A minibinder against a putative galacturonate locus repressor

The target is a putative galacturonate locus repressor from Bacilli, a protein of the kind that switches genes off by binding DNA. The binder is a 63-residue minibinder. Every structure and every binding outcome described here was computed, and none was measured.

Target sequence: MAVTLKDIARECGVSYSTVSKALKDSPLVTEATKRKIKEKAEQMNYIPNNSARSLVSNRSNTIGLIWPAVDRVAITTLASQINQALKKEGYFMVVSIEDPITAAQKFLELRFDGVIVFDEGEHTTLPTKITKNIPVVAYGVERELDYPIINVNHDLAMKQAIDALIHKGYHQVDYFGDLHTNDIRQIVKKDTFIRHCKQRRITYRMVDSGGLSEESASRAMKSFLANHDLNGGVVCGSYDITMGLLHHVKDTKQTPMIFSYDHIDQFNSIDTPIHSVGVPSHFIAQKLVDVLVDTIETNKVNRSVIQLKPQINYR
Starting binder sequence: LTFFVSFPSDATDEDIDAIEDEILAQLTPEQQKKFRKQYPRARRFLKKVPKSEWPNFIFIFDV

The starting design was predicted to lay two strands and the end of a helix against the target. In the binder's second strand, I58 and I60 both paired through their backbones with the target's V95, while their side chains met V94; I60 also reached S96 and F107. F59 touched V95, and F57, in the loop just before, lay against A79, S80, M93 and V95. In the first strand, F4 rested on A52 and V94, and T2 hydrogen-bonded to K106. From the second helix, F45 covered W67, T76 and A79, K48 formed a salt bridge with D240, and R41 held the backbone of I97. Nearby, V49 touched T76 and E53 hydrogen-bonded to S80. One feature looked awkward: the binder's D62 sat close to the target's E98, negative beside negative. Each step below applied one or two mutations to the current lead, the best design so far, which at first was this one.

Step 1 was S6L/E53W, in the first strand and the third helix. It scored far below the current lead, and the model no longer placed the binder with confidence. S6 had no steady contact to lose, but E53 had its hydrogen bond to the target's S80. Tryptophan is bulky and uncharged, so it may be a poor stand-in for glutamate there, though the two mutations cannot be separated.

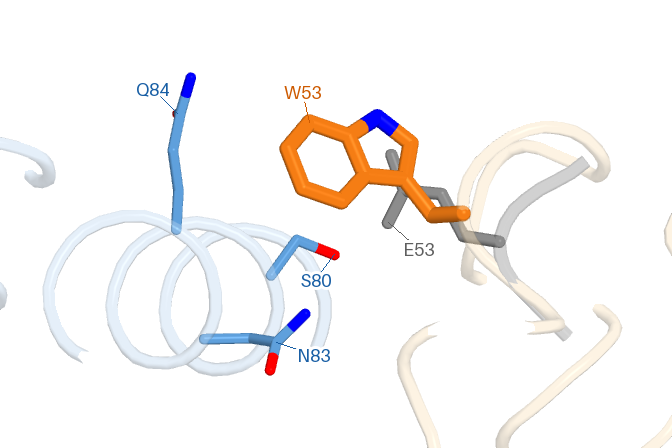
Close-up of E53W near the target's S80, N83 and Q84, with the old side chain in gray, the new one in orange and the target in blue. In every panel, a dashed line is a polar contact in that particular model; a bond that most other predictions lack is treated as absent in the text.

Step 2 was V49N, alone, in the loop after the second helix. It came out far behind in the prediction, again without a trustworthy placement. V49 had rested against the target's T76, and asparagine replaces that nonpolar side chain with a polar one. This may have hurt, but a single lost contact hardly accounts for so large a drop.

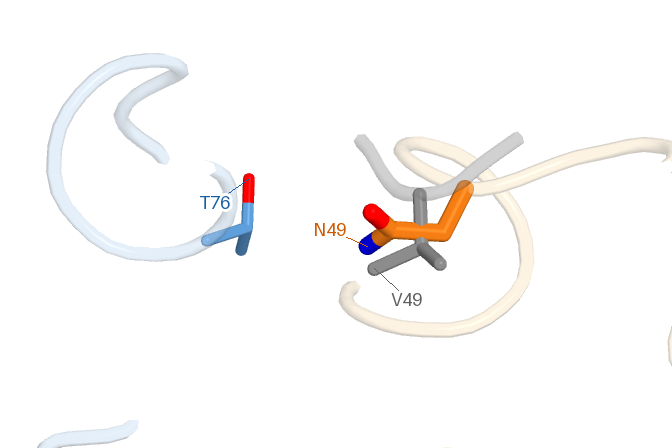
Close-up of V49N beside the target's T76, with the variant laid onto the earlier design's pose.

Step 3 was V5T/E53Y, pairing a first-strand position with the third helix. The result scored far below the current lead, and its pose was too uncertain to read. V5 had made no steady contact with the target, whereas E53 had bonded to S80. Tyrosine, like tryptophan, lacks glutamate's charge, which may matter here, but V5T could have contributed too.

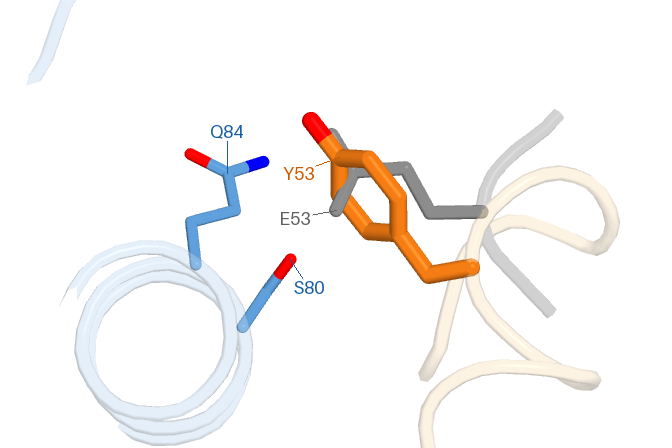
Close-up of E53Y near the target's S80 and Q84.

Step 4 was F4H/F59Y, one mutation in each strand. In the prediction it came out far behind, with no reliable pose. F4 had covered A52 and V94, and F59 had touched V95, all nonpolar target residues. Both replacements are more polar than phenylalanine, a plausible handicap on such a surface; which one did more harm is unknown.

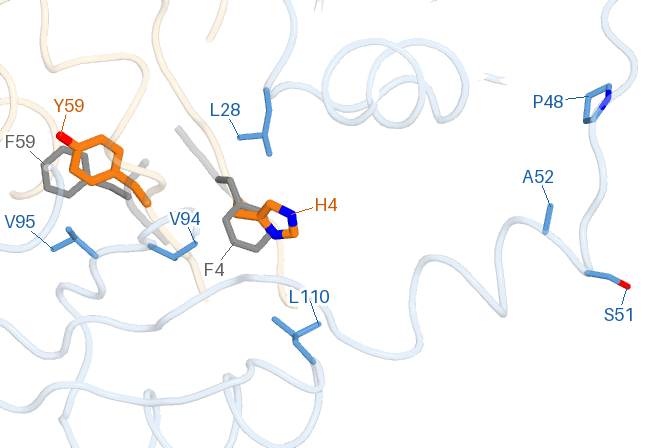
Close-up of F4H and F59Y around the target's A52, V94 and V95.

Step 5 was I60L, alone, in the second strand. It scored level with the current lead and was not carried forward. L60 kept its contacts with V94 and F107 and its backbone pairing with V95, exchanging S96 for K106. Elsewhere F4 lost its touch on A52. Isoleucine and leucine are similar in size and equally nonpolar, which probably explains the small effect.

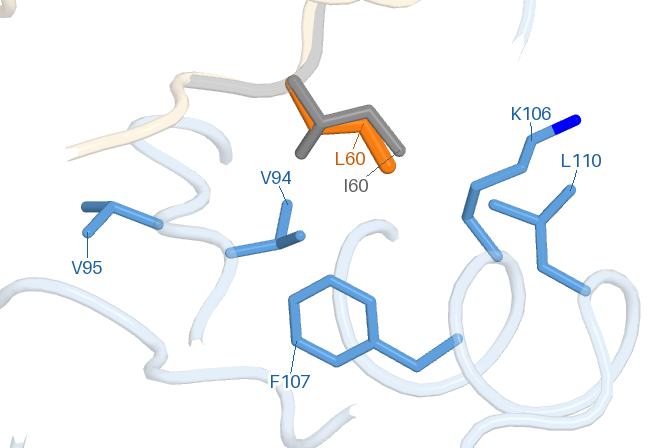
Close-up of I60L beside the target's V94, V95, K106 and F107, with the old binder laid onto the new pose.

Step 6 was V5I/Q26F, in the first strand and first helix. It scored below the current lead. Neither position touched the target steadily before or after. The pose shifted and F4 again lost A52, but that same loss had cost nothing in step 5, so the contacts do not explain the result.

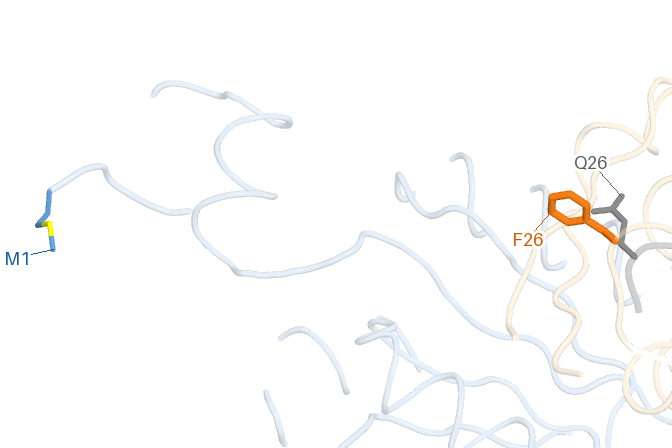
Close-up of Q26F, with the target's M1 drawn.

Step 7 was T2V/P55K, at the start of the first strand and in the third helix. The design fell behind in the prediction. T2 had hydrogen-bonded to the target's K106; V2 only rested against it, since valine's side chain cannot form such a bond. That may be part of the cost. K55, like P55, found no steady partner, yet its share cannot be ruled out.

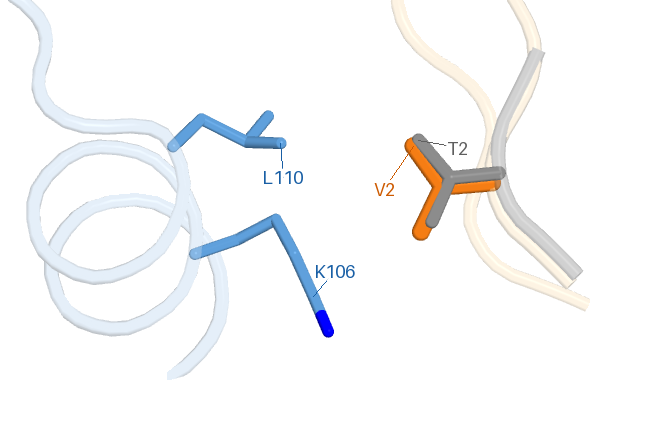
Close-up of T2V beside the target's K106 and L110, with the old binder laid onto the new pose.

Step 8 was F45L, alone, in the second helix. It matched the current lead in the prediction, so the lead stayed as it was. L45 held on to W67 and picked up D71, but gave up T76 and A79. Around it, K48 lost its salt bridge with D240, and E53 moved its hydrogen bond from S80 to Q84. The smaller nonpolar side chain seems to have been enough for W67.

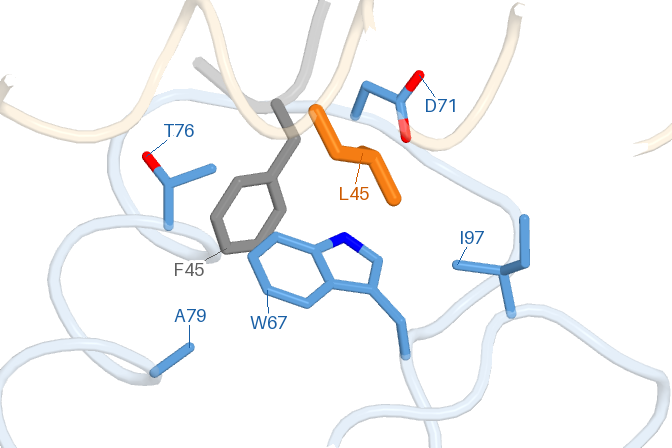
Close-up of F45L near the target's W67, D71, T76 and A79.

Step 9 was F45W, at the same position. This one scored below the current lead. W45 kept all three of the target contacts made by F45 and added V70 and V95, so more contact did not mean a better prediction. Tryptophan's extra bulk may be hard to accommodate here.

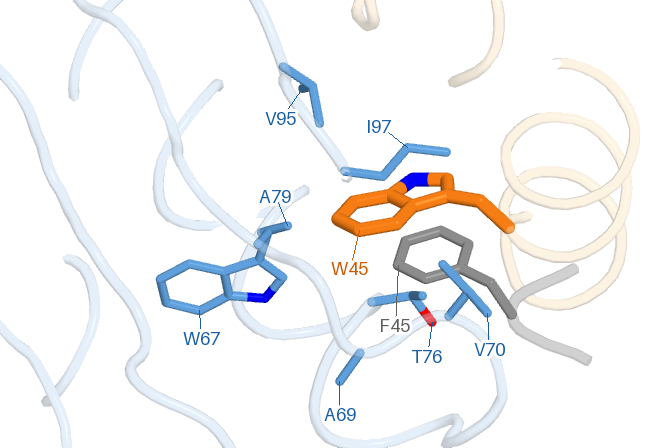
Close-up of F45W among the target's W67, V70, T76, A79 and V95.

Step 10 was F4L/D62N, in the first and second strands. It came out ahead in the prediction and became the current lead, both mutations carried forward. L4 left A52 and V94 for L55 as the pose shifted, and the binder's R44 reached V70. N62 made only slight contact with E98 and K106. Removing the negative charge beside E98 probably eased a repulsion, but the gain belongs to the pair.

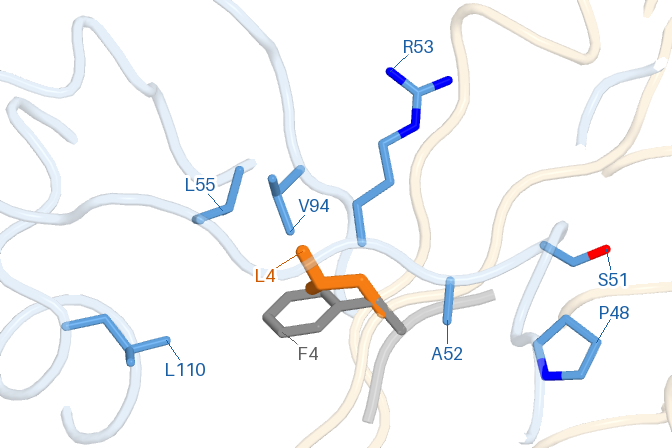
Close-up of F4L near the target's A52, L55 and V94.

Step 11 was K48M/V49F, neighbours at the end of the second helix and in the loop. It scored below the current lead. M48 kept D71 and T76 but lost V73, while F49 still touched T76. The pose moved, and contacts made by R44, F45 and F57 were lost. Phenylalanine's greater size may have forced that shift, though K48M could equally be responsible.

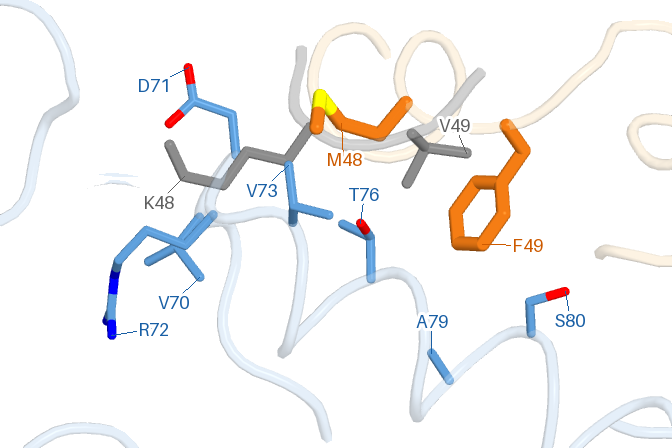
Close-up of K48M and V49F near the target's D71, V73 and T76.

Step 12 was F45I/I58A, in the second helix and second strand. It scored above the current lead and replaced it, with both mutations kept. I45 touched only W67, giving up V70, T76 and A79. A58 exchanged V94 for F92 but kept its backbone pairing with V95. R41 now formed a salt bridge with D71, a pairing of opposite charges that may have helped offset the lost contacts. The two mutations were not tested apart.

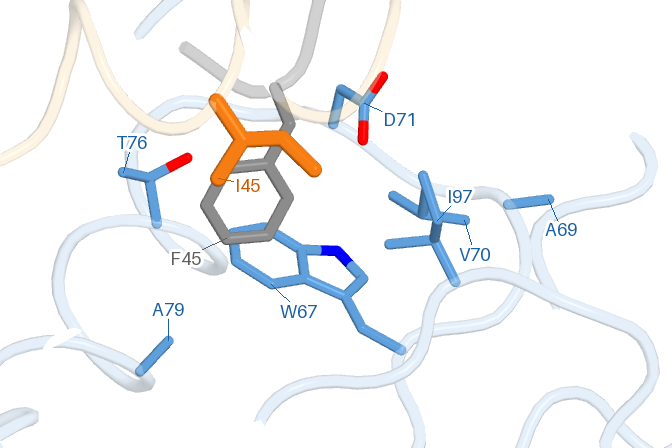
Close-up of F45I near the target's W67, V70, T76 and A79.

Step 13 was A18I/F59L, in the first helix and second strand. In the prediction it came out far behind. I18 gained L5 and K6 beside Y16, but L59 kept only V95 where F59 had also met I97. S6 lost a backbone hydrogen bond to S51, and R41 lost its salt bridge with D71. The loss of that charge pairing may have weighed more than the new contacts.

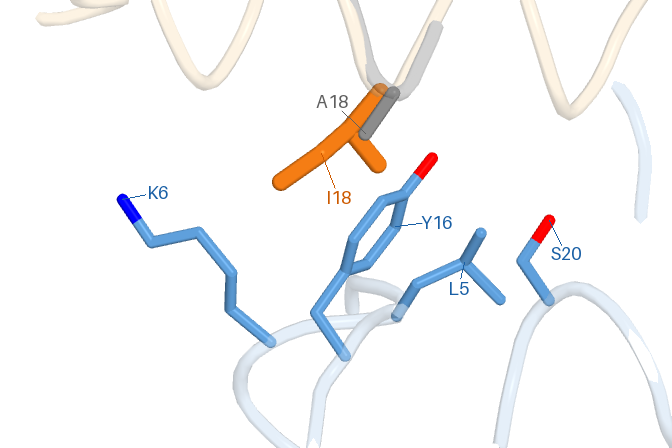
Close-up of A18I near the target's L5, K6 and Y16.

Step 14 was L4F/N56I, in the first strand and third helix. It scored below the current lead. F4 kept L55 and its backbone pairing with the target's R53, touched F92, and lost V94. I56 kept the backbone bond to N83 and rested on it as well. Contacts were largely preserved or gained, so they do not explain the drop.

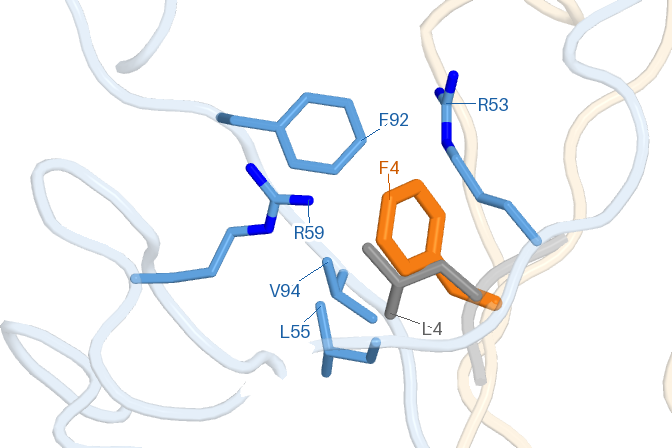
Close-up of L4F near the target's R53, L55, F92 and V94.

Step 15 was E14K/V49P, in the first helix and the loop. It scored far below the current lead. Both original residues had made only slight contacts, E14 with Y16 and V49 with T76. The pose shifted, and E53 lost its side-chain hydrogen bonds to S80 and Q84. Proline's rigidity may have disturbed the loop, but E14K came with it.

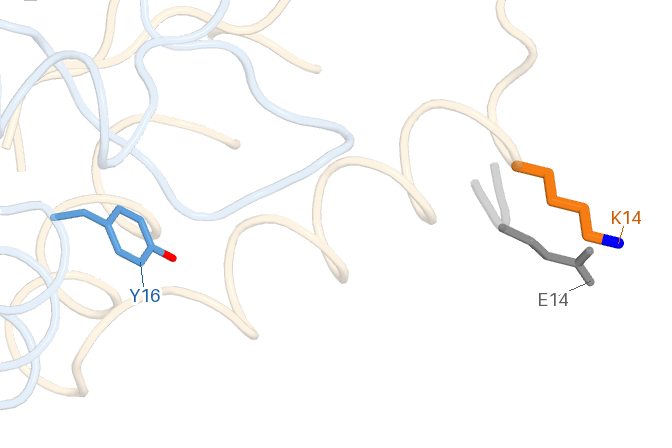
Close-up of E14K near the target's Y16.

Step 16 was K48S, alone, in the second helix. It came out ahead in the prediction and became the current lead. K48 had bonded to the backbone of D71; S48 instead hydrogen-bonded to T76 and rested against it. E53 now also touched Q84, and N56 touched K87. Serine is small and polar, which probably suits a place beside threonine.

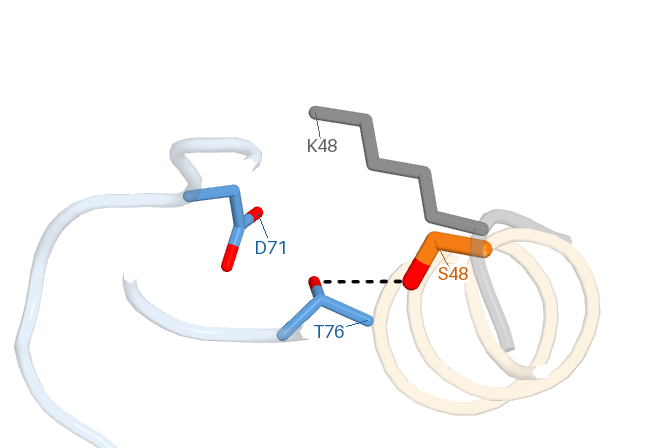
Close-up of K48S near the target's D71 and T76.

Step 17 was L4D/F57N, in the first strand and the loop before the second. It scored far below the current lead, and the predicted placement was lost. L4 had rested on L55 and V94, and F57 on M93 and V95. Both mutations put a polar or charged side chain against nonpolar target residues, a likely reason for the fall, though their shares are unknown.

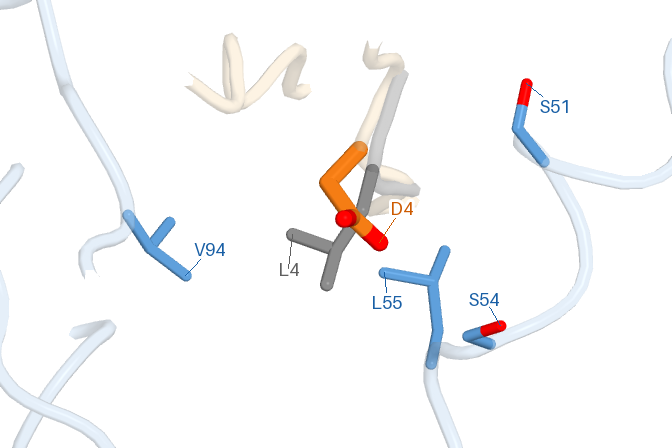
Close-up of L4D near the target's L55 and V94, with the variant laid onto the earlier design's pose.

The best design overall was therefore the one from step 16, carrying F4L, F45I, K48S, I58A and D62N. It scored far above the starting design, and its interface was predicted with confidence.

Final binder sequence: LTFLVSFPSDATDEDIDAIEDEILAQLTPEQQKKFRKQYPRARRILKSVPKSEWPNFAFIFNV

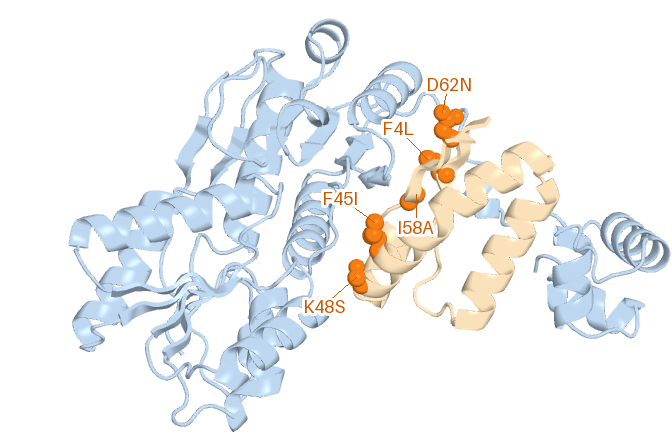
The whole final complex, with the target in pale blue, the binder in pale orange and the side chains that differ from the start as orange spheres.

The predictions favor a binder whose second strand pairs with the target's V95 and presents nonpolar side chains to F92, V94 and F107. Position 60 accepted isoleucine or leucine equally, and alanine served at 58 alongside F45I. Phenylalanine is the safer choice at 57 and 59, since every replacement there fell far behind, always with a partner mutation. Position 4 wants a nonpolar side chain: leucine was in the best design, and histidine and aspartate sat in designs that failed badly. Facing W67, position 45 favors a mid-sized nonpolar residue over tryptophan. Beside T76, serine at 48 gave a clear gain by itself, and valine at 49 is best left alone. Glutamate at 53, able to bond to S80 or Q84, looks better than a large aromatic, and R41 is worth keeping for D71. Near E98, avoiding a negative charge at 62 seems sensible, though D62N was tested only with F4L. Above all, added contacts were a poor guide by themselves: F45W and A18I/F59L both gained some and still lost ground in the prediction.